Researcher: What surface does this minibinder cover on its target, an EndoU domain-containing protein from Bacillota?

The target sequence is: MLEQLEHTESFRENTVKHIFEGEVRRRQAKGYHYVNIEGTAGEAIPDTRVDLGNGVYEVDVKVNGVIKHAKSTIFPDTMSPQEVVDVINEAYNNREYIEGTRNTYSGTAKNGIKIDMFLDKNGKIISAFPSQNQ

The starting binder is: HMSEQEKAEAAAAYLKKKYPWLARMSDDNLTHVGKLYLEAKEAIANGDEEYAEPETDEEIVLEIYYDLY

Here is the predicted structure of the unmutated complex.
Amino acid sequence: MLEQLEHTESFRENTVKHIFEGEVRRRQAKGYHYVNIEGTAGEAIPDTRVDLGNGVYEVDVKVNGVIKHAKSTIFPDTMSPQEVVDVINEAYNNREYIEGTRNTYSGTAKNGIKIDMFLDKNGKIISAFPSQNQ
Amino acid sequence: HMSEQEKAEAAAAYLKKKYPWLARMSDDNLTHVGKLYLEAKEAIANGDEEYAEPETDEEIVLEIYYDLY
């Protein structure tokens, strides 16, 4: 499923895994911004969900049993993984730098979802996730 | 005698002065950055294999910062 995702040329090598499955490194859980895939290492912790608008919500998550320190913002469950990639690319194409940050950009997809992203020096997406301000 | 929380808060204050772009973080997240920074520095000093490659303070902090998102 995730191996079949298209239009990931602007993503860093590990970004798909970071967003859709989550990662654990140095005992820290990271990523995991889409929950509607069965059998991933990531899972949302029930009863911690807070809706943010546009079908976006934030929730506590864990990856391989490791609780992530900060809540993750989650793309709407009604979107397919390919739709998530497509809206990230839409936001990327109209991105604006967020002043006062090191390398954070924000854009808005055609469906109105606001998306924040970290970019590397080559303009590749390190991570992308729904903004807390929908 | 400083608690682990107090050490993390002191590290967070130090890092915030050194890397002003951290100032946008919540106090809770910044304290977490401070905690993990101290753990990374200790692990490096002890020769931990997970930190076998040399990392600058900024690289350590950036990795932790990205992990919160």

Modeller: It covers strands and loops bearing the target's basic Arg25, Arg26, Lys30 and Arg102, polar His69, and hydrophobic Phe118, Ile126 and Phe129. All structures and binding effects here are computed estimates, untested by experiment. Each trial is compared with the reference, the best design so far.

Researcher: What do the binder replacements W21Q and R24S do?

Modeller: Predicted binding is greatly reduced. In the reference, both loop residues rest against target Thr101, Trp21 also meets target Arg102, and Arg24 hydrogen-bonds to the backbone of target Glu99. The variant cannot be placed reliably, so loss of this support is only an inference.

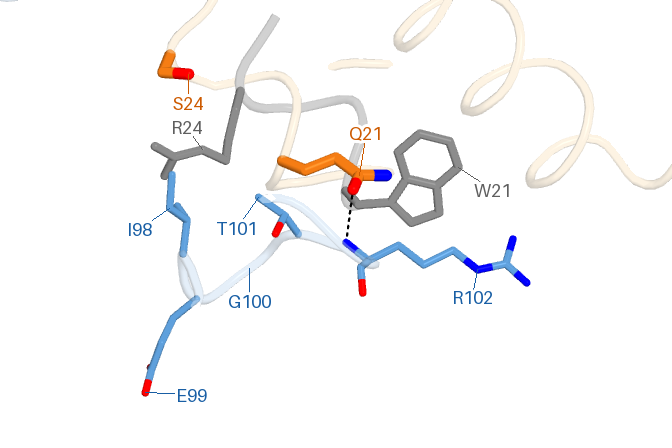
W21Q and R24S beside target Ile98 to Arg102, with old side chains gray, new ones orange and target residues blue. Only one of the repeated predictions is pictured each time, with dashes for its possible hydrogen bonds; the description keeps to bonds found in a majority of the models.

Researcher: How about E55P with Y69L?

Modeller: Predicted affinity falls. Proline removes a binder loop's salt bridge to target Arg26. At the binder's end, leucine keeps the backbone hydrogen bonds and contact with target Phe129 but loses Phe118. New salt bridges from binder Glu49 apparently do not compensate.

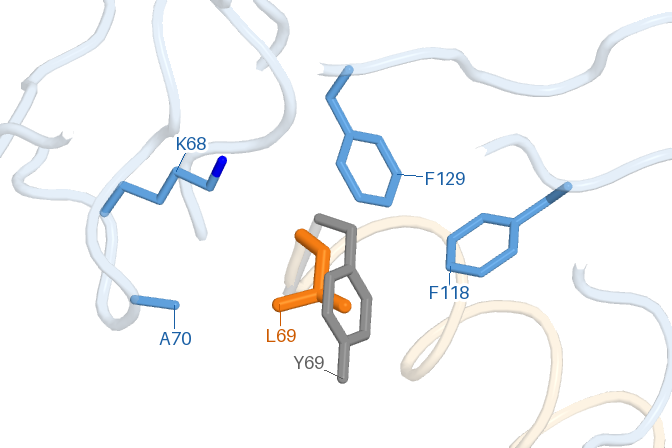
Y69L near target Lys68, Phe118 and Phe129.

Researcher: And W21N, K35R, A52L and D67L together?

Modeller: They score far below the reference, without a dependable bound model. Binder Lys35 and Ala52 have no steady target contact to lose. Leucine cannot reproduce Asp67's salt bridge to target Lys30, and asparagine offers less packing surface than Trp21, so either could contribute.

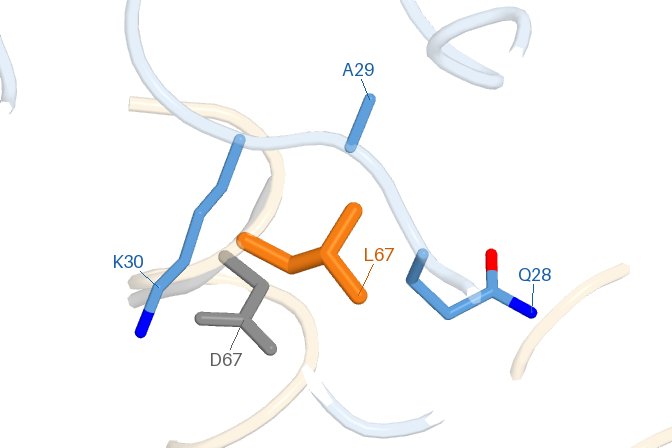
D67L beside target Gln28, Ala29 and Lys30.

Researcher: What happens with D28E, Y51F, L62F and L68V?

Modeller: The set is predicted to weaken binding. In the reference, binder Asp28 and Leu68 reach target His69 from separate helices, while Tyr51 and Leu62 lie against target Arg26 and Arg102, respectively. These chemically modest replacements may disturb the fit, but the variant's placement is too uncertain to tell.

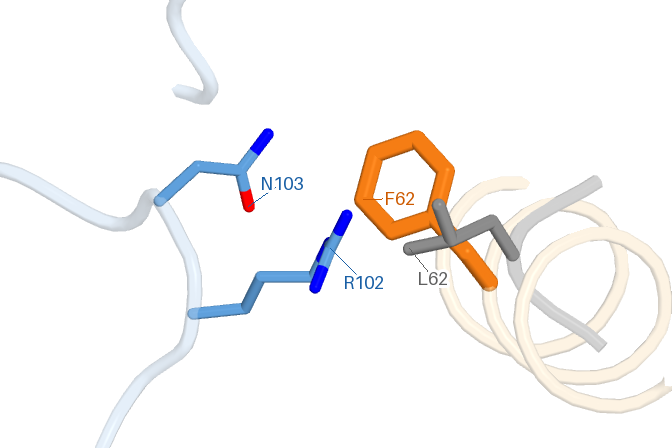
L62F near target Arg102 and Asn103.

Researcher: What about K16Q, W21N, H32V and Y69F?

Modeller: Predicted affinity falls sharply, and no trustworthy arrangement emerges. Valine cannot make the side-chain hydrogen bonds linking binder His32, in the second helix, to target Gln28 and His69. The binder also loses Trp21's ring. These seem likelier causes than changing the noncontacting Lys16 or removing Tyr69's hydroxyl, though none is isolated.

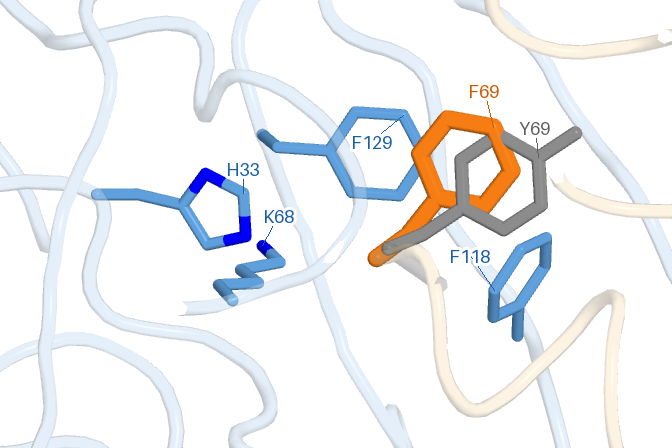
Y69F among target His33, Lys68, Phe118 and Phe129.

Researcher: How does the trial with E55N, L62F, D67E and L68K fare?

Modeller: It scores below the reference. Binder Phe62 extends to target Asn103 and Ile126, and binder Lys68 hydrogen-bonds to target His69. However, positions 55 and 67 lose their salt bridges, and binder Asp28 loses its bond to target His69. The added contacts seem not to repay those lost.

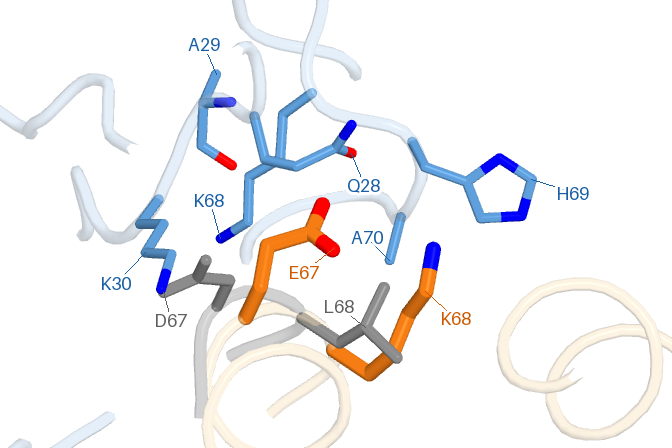
D67E and L68K near target Gln28, Lys30 and His69.

Researcher: And R24K with E55Q?

Modeller: Predicted binding is essentially unchanged, and neither is kept. Binder Lys24 still lies against target Gly100 and Thr101 without the bond to Glu99, while binder Gln55 only grazes target Arg26. That hydrogen bond and Glu55's salt bridge therefore look dispensable.

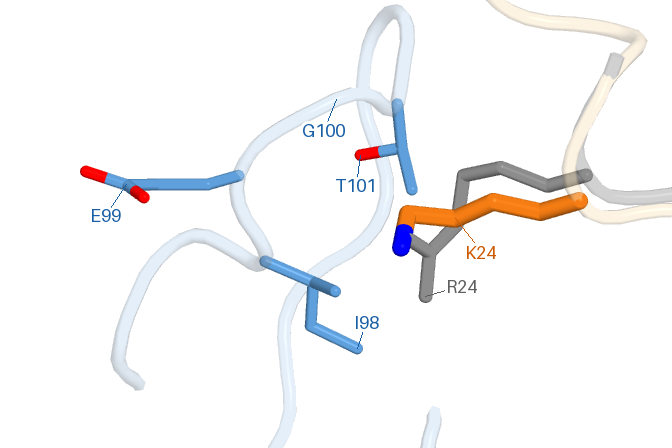
R24K beside target Glu99, Gly100 and Thr101.

Researcher: What do E58D and E63D do?

Modeller: They are predicted to be damaging. Both shorten acidic side chains in the binder's third helix. Asp63 pairs with target Arg26 as well as Arg25, but Asp58 loses the salt bridge to target Arg102, suggesting that position 58 needs reach as well as charge.

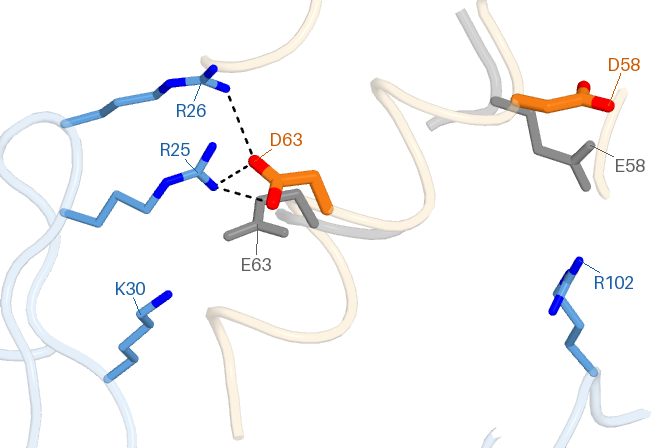
E63D and E58D with target Arg25, Arg26, Lys30 and Arg102.

Researcher: What comes of W21E, E50D, L62Q and L68Y?

Modeller: Predicted binding is much reduced. In the reference, binder Trp21 and Leu62 both touch target Arg102, Glu50 engages target Arg26, and Leu68 meets target His69. Polar replacements may cover Arg102 less well, but there is no reliable complex to confirm that.

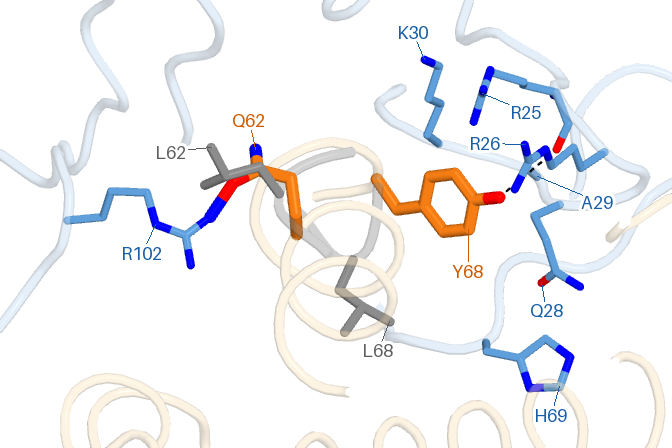
L68Y and L62Q with target Gln28, Lys30, His69 and Arg102.

Researcher: How about Y66E and Y69K?

Modeller: Predicted affinity rises greatly, and this becomes the reference. Binder Glu66 keeps the hydrogen bond to target Asn103 and contact with Phe118. Binder Lys69 still lies against target Phe118 and Phe129, but its backbone now bonds to target His18, His33 and Ser127 instead of His33 and Lys68. Binder Asn29 and Tyr65 gain hydrogen bonds to target His69 and Thr104, respectively. Slimmer side chains may seat the binder's end better, though neither replacement can be credited alone.

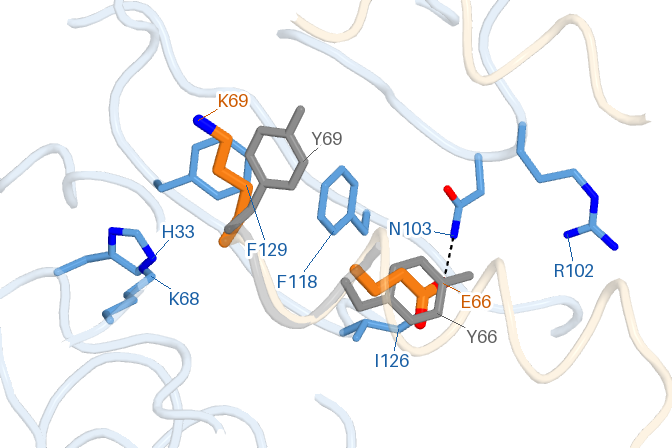
Y69K and Y66E among target His33, Asn103, Phe118 and Phe129.

Researcher: From there, what do W21Y and K69E do?

Modeller: The pair scores below the reference. Both positions keep their contacts, but binder Tyr65 loses target Thr104 and Phe118, and binder Leu68 loses target Ala70. Either the smaller ring or the charge reversal might shift the third helix.

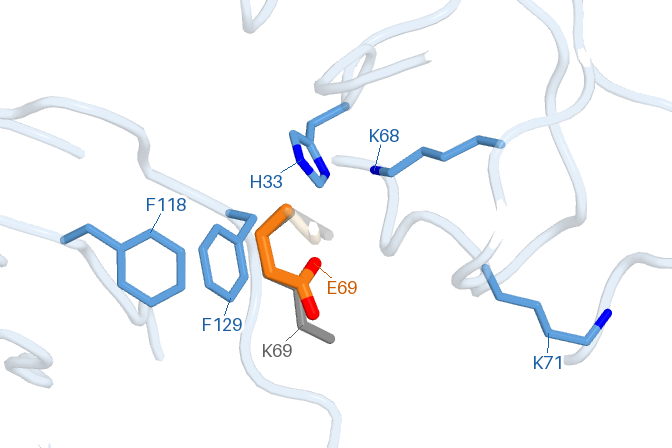
K69E near target His33, Lys68, Phe118 and Phe129.

Researcher: And W21H with Y65W?

Modeller: They are predicted to be severely damaging. Binder His21 retains tryptophan's partners, while Trp65 trades target Thr104 and Phe118 for a hydrogen bond to Asn103. Target His69 loses its bond from binder His32 and contact with binder Leu68. Extra bulk at 65 or less surface at 21 could be responsible.

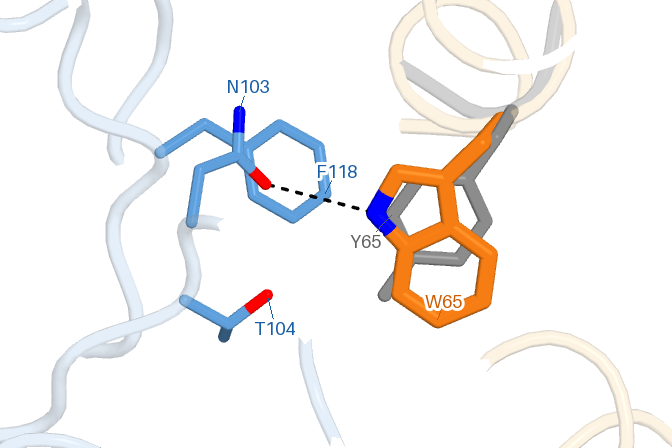
Y65W beside target Asn103, Thr104 and Phe118.

Researcher: What is the result of E58D and Y65D?

Modeller: Predicted affinity falls steeply, and the binder's position is unresolved. Asp58 may again fall short of target Arg102, while Asp65 would put a charge beside the target's hydrophobic Phe118, where shedding water is costly.

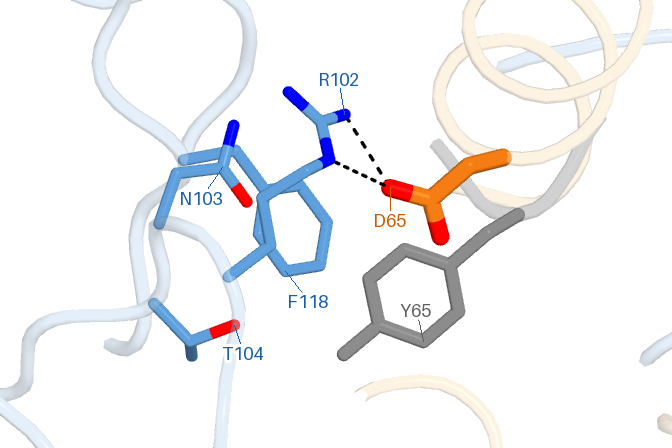
Y65D near target Arg102, Thr104 and Phe118.

Researcher: What about E55Q and K69N?

Modeller: They are predicted to be tolerated, scoring about level with the reference, which stays. Binder position 55 again gives up its salt bridge to target Arg26. Asn69 preserves lysine's backbone bonds and packing, suggesting that the binder needs no positive side chain there.

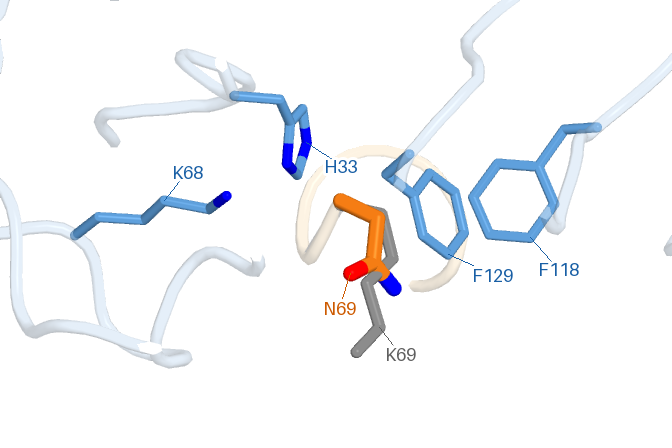
K69N among target His33, Lys68, Phe118 and Phe129.

Researcher: How do E50Y and Y51E fare?

Modeller: Predicted binding is reduced. In this binder loop, Tyr50 touches target Arg26 but lacks the earlier backbone hydrogen bond, and Glu51 loses tyrosine's contact with that arginine. Binder Glu55 and Leu68 lose contacts too. The placement of ring and acid around Arg26 seems to matter.

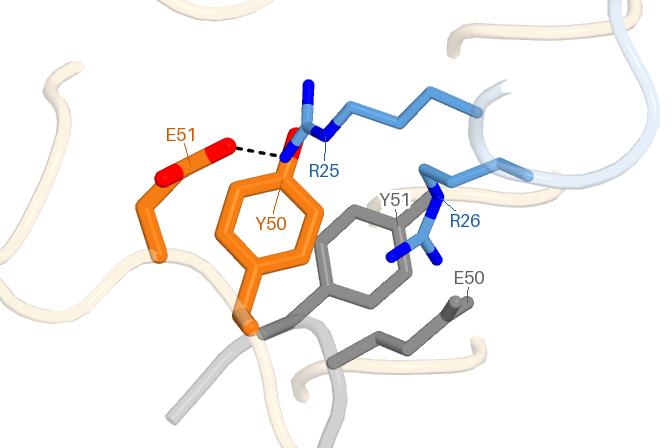
E50Y and Y51E beside target Arg25 and Arg26.

Researcher: And E53G, P54F, T56N and E63Q?

Modeller: The set is predicted to strengthen binding and becomes the reference. Binder loop positions 53 and 56 make no steady target contact before or after, and Phe54 only brushes target Arg26. Binder Gln63 gives up salt bridges to target Arg25 and Arg26, and Glu55 loses its own. The contacts do not explain this gain.

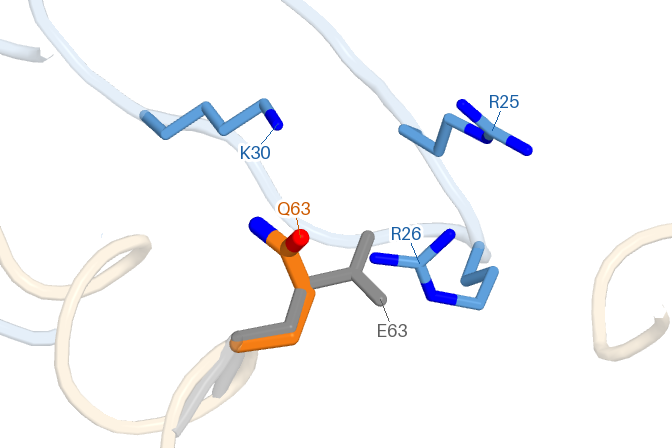
E63Q near target Arg25, Arg26 and Lys30.

Researcher: What do L36V and Y65T do?

Modeller: They are predicted to be advantageous and are carried forward. Binder Val36 keeps leucine's contact with target Gln28. Thr65 loses the bond to target Thr104 and scarcely reaches Phe118, while binder Leu68 regains target His69. Smaller side chains may let the helices settle better, but their separate effects are unknown.

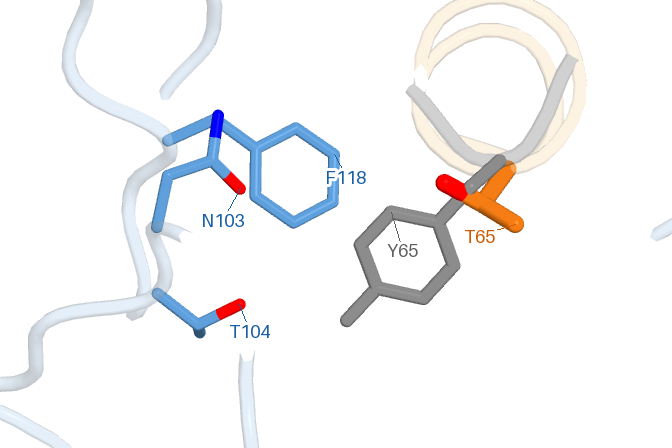
Y65T beside target Asn103, Thr104 and Phe118.

Researcher: Which design is best overall?

Modeller: The one carrying L36V, E53G, P54F, T56N, E63Q, Y65T, Y66E and Y69K. It scores far above the start, with a confidently predicted interface.

Its sequence is: HMSEQEKAEAAAAYLKKKYPWLARMSDDNLTHVGKVYLEAKEAIANGDEEYAGFENDEEIVLQITEDLK

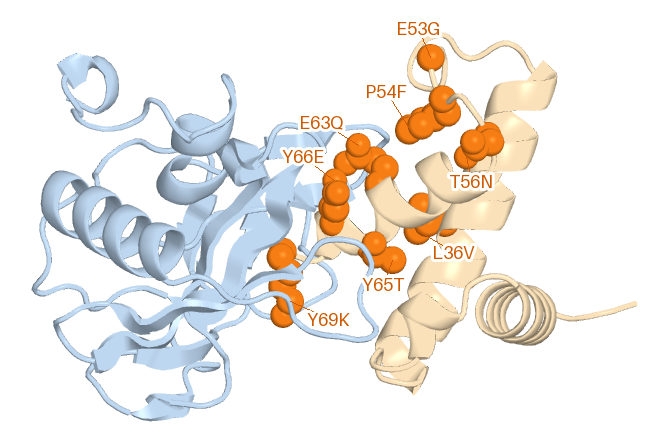
The final complex, with the target pale blue, the binder pale orange and side chains that differ from the start as orange spheres.

Researcher: What does this target want from a binder?

Modeller: The predictions favor a binder end whose backbone bonds to target His18, His33 and Ser127 while lying against Phe118 and Phe129. Lysine or asparagine suits binder position 69, alongside Glu66 reaching target Asn103 and the smaller pair Val36 and Thr65.

They also favor surrounding target Arg102 with the binder's large aromatic Trp21, aliphatic Leu62, and acidic Glu58 and Glu59. Target His69 takes hydrogen bonds from binder Asp28, Asn29 and His32, and nonpolar contact from Leu68. Binder Asp67 pairs with target Lys30, while binder Glu50 and the rings of Tyr51 and Phe54 cover target Arg26.

Because the replacements come in groups, the cautions are tentative. Avoid replacing binder Trp21 or Leu62, shortening Glu58, or putting tryptophan or aspartate at 65, since every such variant has reduced predicted binding. Basic as this surface is, the predictions do not reward every salt bridge: those from binder positions 55 and 63 appear expendable.